# Editing an antibody against a HicB domain-containing protein

Our target was a HicB domain-containing protein from Lactobacillaceae.

Target sequence: MANDQKDKRFLLRLDQALYDRLALEANRANQSVNMYIVSLLSENHGTKSFENRQIIGQTVSGADVNMDNGLVLVSGIYYRYLINDNSEVDDKAKYAVIEANGNILTLQKI

Starting antibody Fv, with its heavy chain (HC) and light chain (LC) each numbered sequentially: VH: QVQLVQSGAEVKKPGASVKVSCKASGYTFDVLAVHWVRQAPGQGLEWMGRIKPEQGQTKYAPRLQDRVTMTRDTSTSTVYMELSSLRSEDTAVYYCARTGATPTAEGEDNLYWGQGTTVTVSS VL: DVVMTQSPLSLPVTLGQPASISCKSSQSLLNSNGENKLNWFQQRPGQSPRRLIYKASNRLSGVPDRFSGSGSGTDFTLKISRVEAEDVGVYYCMQSRKYPFTFGQGTRLEIK

Every structure and every effect on binding here came from a computer model's assessment of the interface, and none was measured.

## 1. HC T99K

We began with HC T99K, which replaced a small threonine resting against target N69. The variant was a poorer predicted binder. Its placement was too uncertain to read contacts from, but a long, charged lysine may have been hard to fit there.

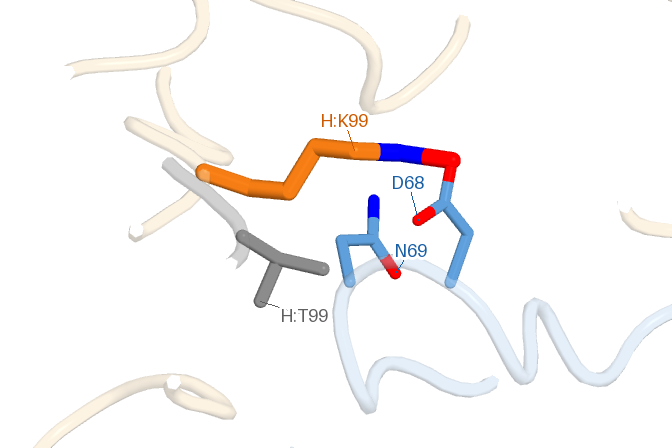
HC T99K near target D68 and N69, with the old side chain gray, the new one orange and target residues blue. Dashes in these pictures mark polar contacts in a single prediction; only those that persist from model to model count as bonds in the text.

## 2. LC Y99S

LC Y99S removed a ring that lay against target M67 and E88, at a position whose backbone hydrogen-bonded to E88. Predicted affinity was about the same, and the baseline stayed. Serine lost M67 but still touched E88 and kept the backbone bond, which needs no particular side chain and perhaps cushioned the change.

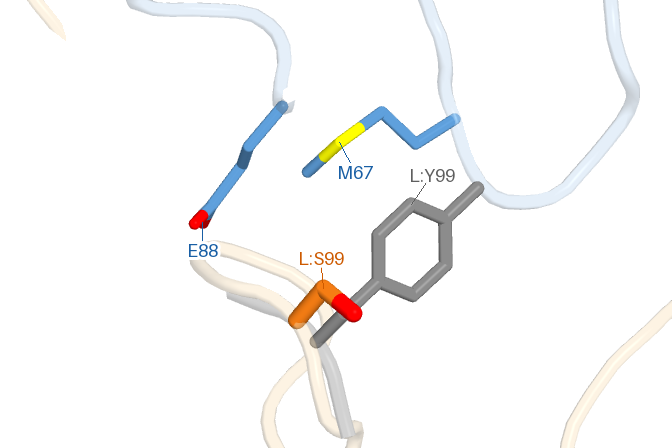
LC Y99S with target M67 and E88.

## 3. HC E108W + LC N33Y

Next came two aromatics, HC E108W + LC N33Y. The glutamate had no steady target contact, while the asparagine touched target A63 and hydrogen-bonded to its backbone and to D64. Together, the edits were expected to hurt. No reliable pose emerged. Losing the asparagine's bonds was one plausible cause, though the tryptophan could also have been responsible.

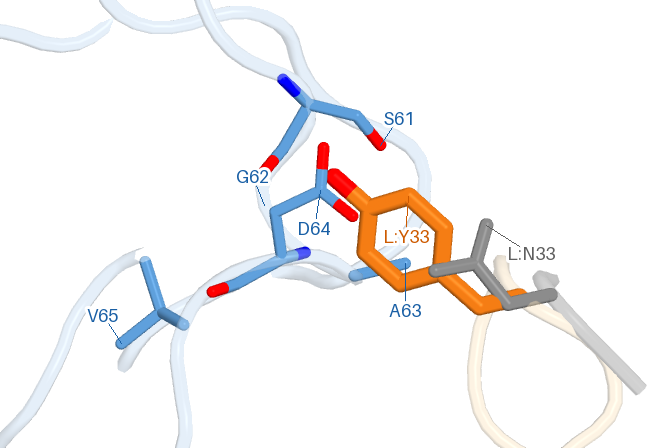
LC N33Y, laid onto the earlier pose, with target S61 through V65.

## 4. LC S32I + LC N39R

In LC S32I + LC N39R, the old serine had hydrogen-bonded with target D91, and the old asparagine had only grazed target D68. The modelled interface deteriorated, leaving no trustworthy placement. Both replacements were larger, so crowding at either site was possible.

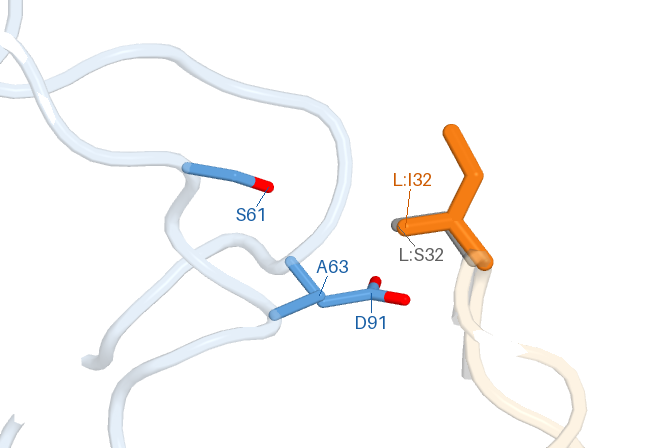
LC S32I, laid onto the earlier pose, with target S61, A63 and D91.

## 5. LC S96K + LC R97Y

LC S96K + LC R97Y moved a positive charge one place along the third LC loop. The serine had brushed target M67 and D68, and the arginine had formed a salt bridge with target D91. Predicted affinity hardly moved, so neither edit was kept. Lysine now bridged to D68, while tyrosine leaned against D91. One salt bridge may simply have paid for the other.

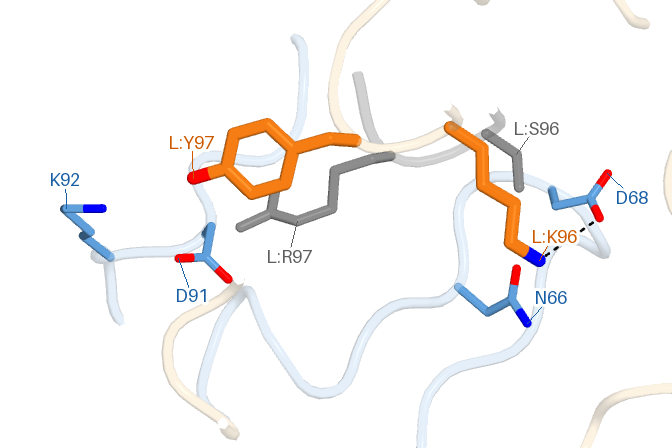
LC S96K + LC R97Y with target N66, D68, D91 and K92.

## 6. HC F29L

HC F29L changed a residue with no lasting target contact. It was expected neither to help nor to hurt, and was left behind. Leucine made no steady contact either, suggesting that both hydrophobic residues supported the loop adequately.

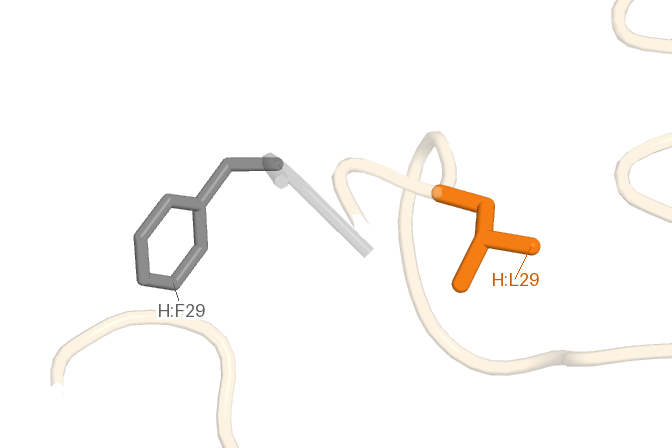
HC F29L, with the old binder laid onto the new pose and no target residue close enough to draw.

## 7. LC S96K + LC K98H

One edit returned in new company as LC S96K + LC K98H. Both old residues had lightly touched target M67, with the serine also near D68 and the lysine near E88. Predicted affinity was lower, and the pose was unresolved. Compare variant 5, where LC S96K had been tolerated: either the histidine hurt, or the new lysine suited the loop less well beside the positive LC R97.

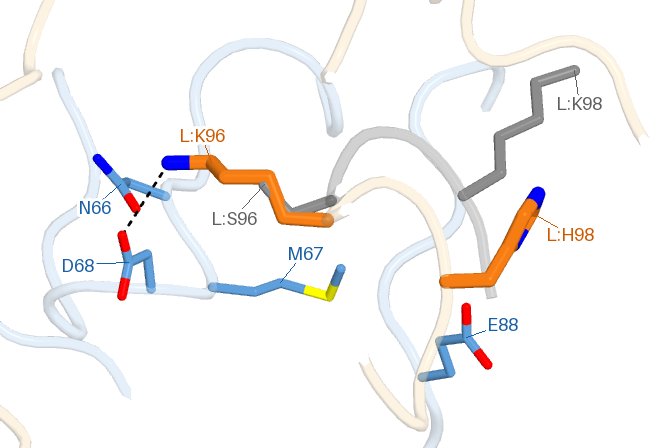
LC S96K + LC K98H with target N66, M67, D68 and E88.

## 8. LC S32G

LC S32G took the side chain off the serine that hydrogen-bonded with target D91. This was a better predicted binder and became the baseline. Yet glycine only skimmed target A63 and D91, LC N33 lost its bond to the A63 backbone, and LC R97 approached the like charge of target K92. Those contacts did not explain the gain, although extra loop flexibility might have contributed.

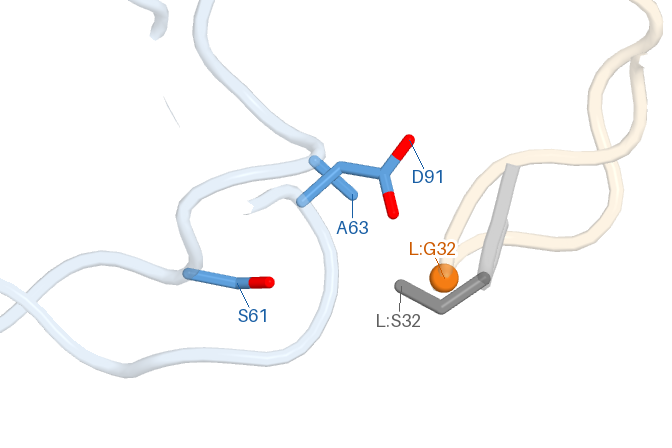
LC S32G with target S61, A63 and D91.

## 9. HC H35Y + LC N33L

HC H35Y + LC N33L altered two polar contacts. The histidine had sat against target D68 and bonded to its backbone, while the asparagine had touched target A63 and bonded to D64. The modelled interface deteriorated sharply, with no dependable pose. Tyrosine may have been too large, and leucine's side chain cannot hydrogen-bond, but we could not separate their effects.

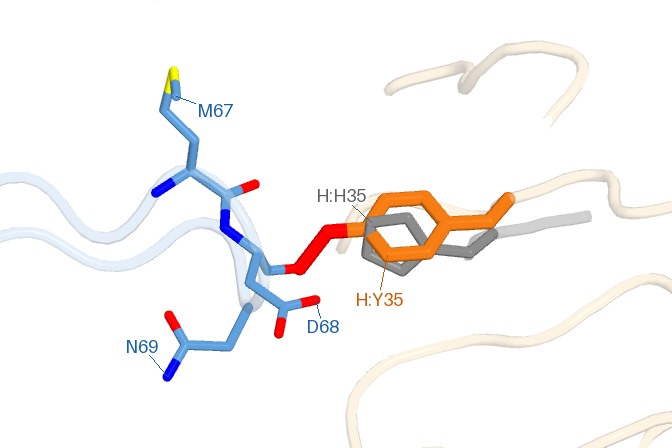
HC H35Y with target M67, D68 and N69.

## 10. HC K52F + LC G32S

HC K52F + LC G32S replaced a lysine that touched target Y81 and bonded to its backbone, and restored serine where glycine had skimmed target A63 and D91. Predicted affinity was higher, and both edits entered the baseline.

The pose shifted, phenylalanine settled against target G70 and Y81, and serine again bonded with D91. Notice that this design differed from the start only by HC K52F, so that edit accounted for its predicted advantage over the start. A flat, nonpolar ring probably suited this patch better than a flexible, charged chain.

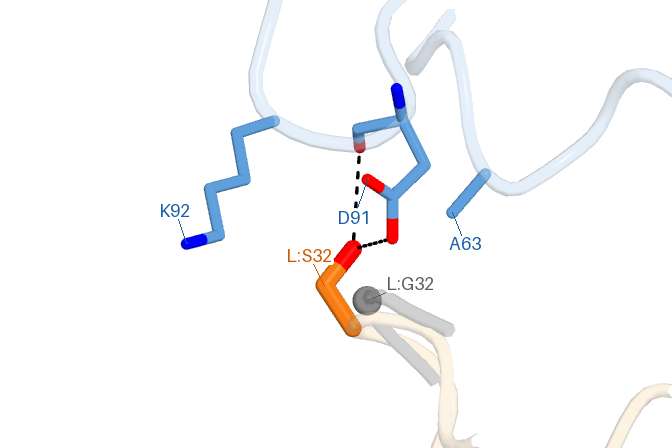
LC G32S, with the old binder laid onto the new pose, beside target A63, D91 and K92.

## 11. LC N33R + LC Y99S

Then came LC N33R + LC Y99S. The asparagine had bonded to target D64 and the A63 backbone, and the tyrosine had covered target M67 and E88. The pair made a poorer predicted binder. Arginine gained a salt bridge to D64 but lost the A63 bond, while serine kept only the backbone bond to E88. Since LC Y99S alone had been neutral on an earlier baseline, suspicion fell on the arginine or the combination.

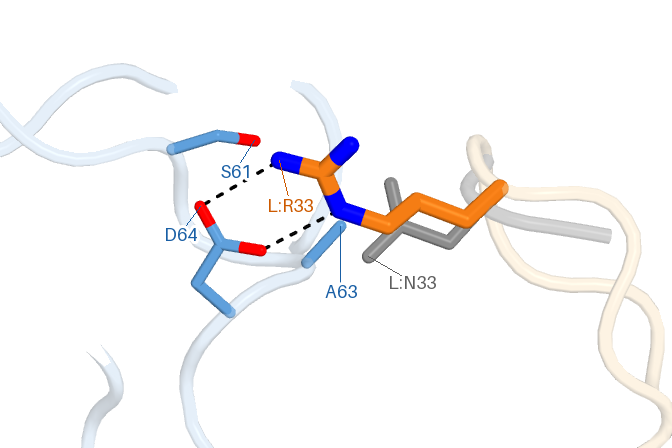
LC N33R with target S61, A63 and D64.

## 12. HC V31I

HC V31I enlarged a valine whose backbone hydrogen-bonded to target R80. The modelled interface was about as good, and valine stayed. Isoleucine made only glancing contact with R80, so that bond apparently mattered little.

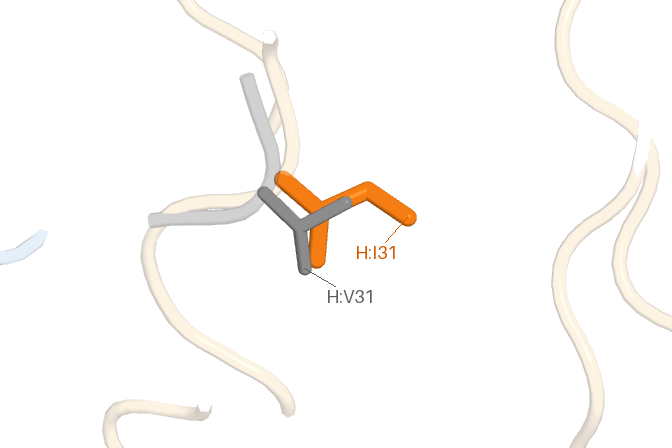
HC V31I, with the old binder laid onto the new pose and no target residue drawn.

## 13. HC D109Y

With HC D109Y, we lost an aspartate that hydrogen-bonded to target N66 and N69. Predicted affinity remained similar, leaving the baseline unchanged. Tyrosine bonded to N66 and rested against it, perhaps making up in packing for the missing N69 bond.

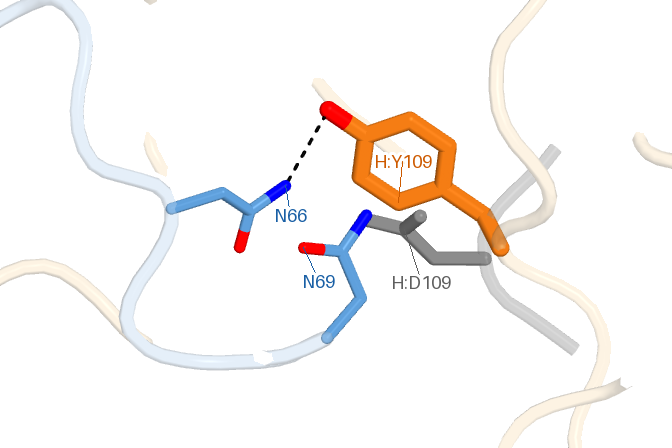
HC D109Y with target N66 and N69.

## 14. HC R50W + LC R97Y

HC R50W + LC R97Y exchanged two arginines for aromatics. The first had just reached target Y81, and the second had formed a salt bridge with target D91. Predicted affinity was much lower.

In a shifted pose, tryptophan brushed target M67, and tyrosine touched and hydrogen-bonded to D91. Meanwhile, HC F52 left target G70 and Y81 for R80 and L82. Because LC R97Y had been tolerated in variant 5, the bulky tryptophan seemed the likelier cause, though neither edit was tried alone.

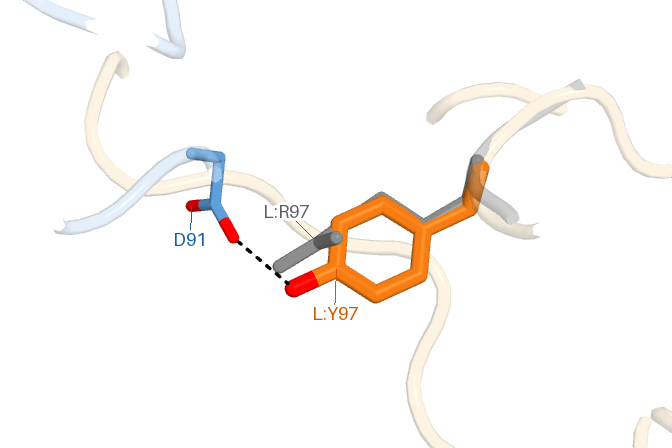
LC R97Y beside target D91, with the old binder laid onto the new pose.

## 15. HC L111D

HC L111D put a negative charge in the third HC loop, replacing a leucine with no steady target contact. The modelled interface improved, and this became the baseline. Aspartate had no steady partner on the target either. Elsewhere, HC D109 lost its bonds to target N66 and N69, and HC E54 gained a salt bridge with target R80. That bridge had also appeared in variant 13 without benefit, so the contacts offered no clear explanation. An indirect effect on loop shape was possible.

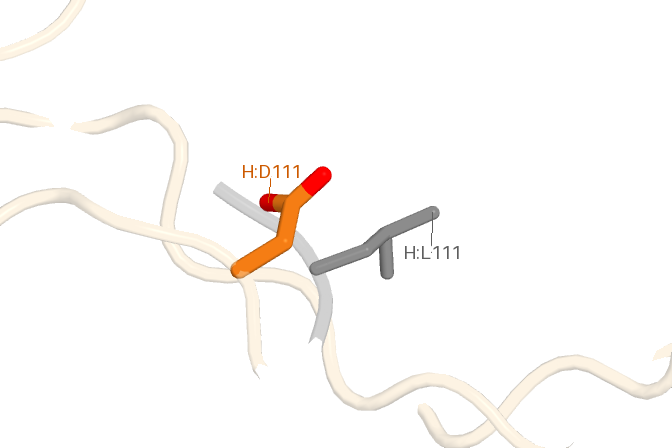
HC L111D, with no target residue near enough to draw.

## 16. HC T102S

HC T102S trimmed a methyl group from a threonine lying against target Y78. The variant was a comparable predicted binder and was not carried forward. Serine lost Y78 and only grazed target R13 and N69, suggesting that the original contact was dispensable.

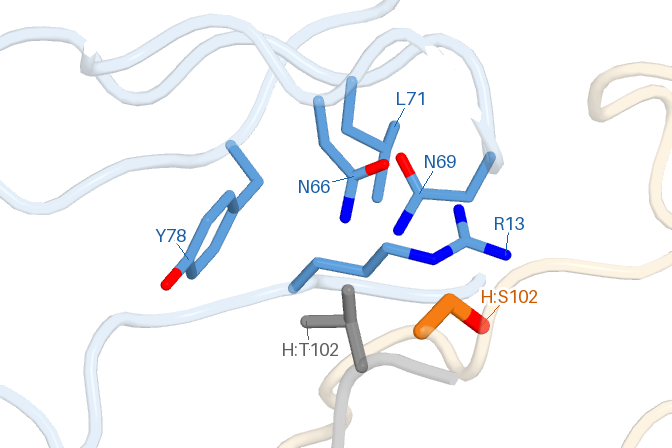
HC T102S with target R13, N66, N69, L71 and Y78.

## 17. HC T58V

HC T58V swapped a hydroxyl for a methyl on a residue whose backbone bonded to target N86. Predicted affinity was essentially unchanged, and threonine stayed. Valine kept the same bond, presumably because the side chain played no part in it.

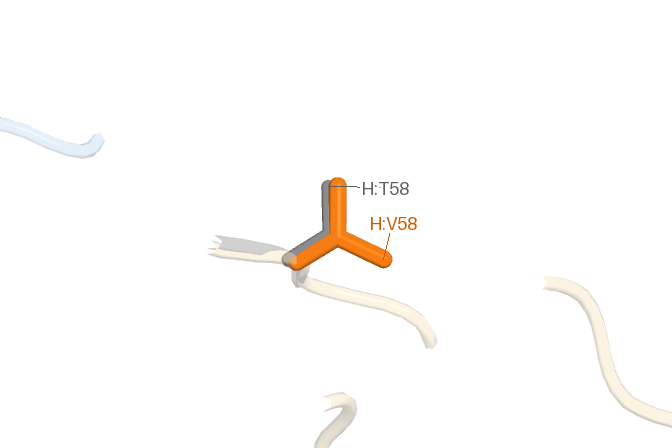
HC T58V, with no target residue within drawing range.

## What the predictions favored

The best design was variant 15, carrying HC K52F + HC L111D, with LC S32 back as it began. It was a far better predicted binder than the start, and its interface was modelled with confidence.

Final sequence: VH: QVQLVQSGAEVKKPGASVKVSCKASGYTFDVLAVHWVRQAPGQGLEWMGRIFPEQGQTKYAPRLQDRVTMTRDTSTSTVYMELSSLRSEDTAVYYCARTGATPTAEGEDNDYWGQGTTVTVSS VL: DVVMTQSPLSLPVTLGQPASISCKSSQSLLNSNGENKLNWFQQRPGQSPRRLIYKASNRLSGVPDRFSGSGSGTDFTLKISRVEAEDVGVYYCMQSRKYPFTFGQGTRLEIK

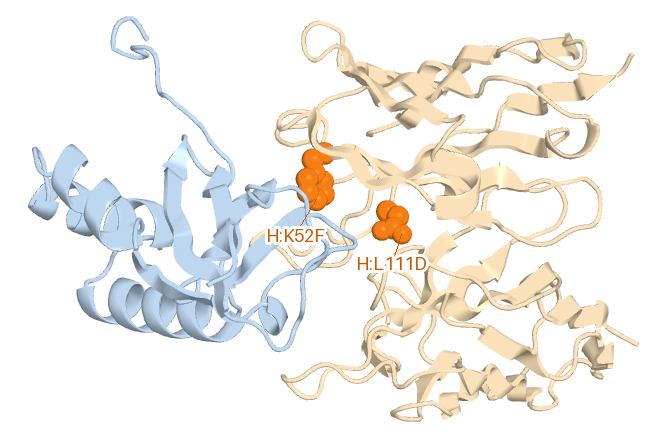
The whole final complex, with the target pale blue, the binder pale orange and the side chains of HC K52F + HC L111D as orange spheres.

So what did this target want from a binder? The predictions most clearly favored an aromatic ring at HC 52, against target G70 and Y81, and aspartate over leucine at HC 111, outside the direct contacts.

Around target M67, D68 and N69, the favored design kept hydrogen bonds from HC H35 and the small HC T99, a positive charge at LC R51, and the ring of LC F101. Compact polar residues at LC 32 and LC 33 met target D91 and D64, although glycine also served at LC 32. Opposite charges paired LC R97 with target D91 and HC E54 with target R80, while HC Q55, Q57 and K59 bonded to the target backbone between Y81 and N86. Several of these positions were never varied.

The predictions argued against lysine at HC 99. With less certainty, because the edits came in pairs, they also discouraged replacing LC N33 or putting larger aromatics at HC 35 and HC 50. Above all, they favored side chains that fitted their surroundings, since a new salt bridge alone did not ensure higher predicted affinity.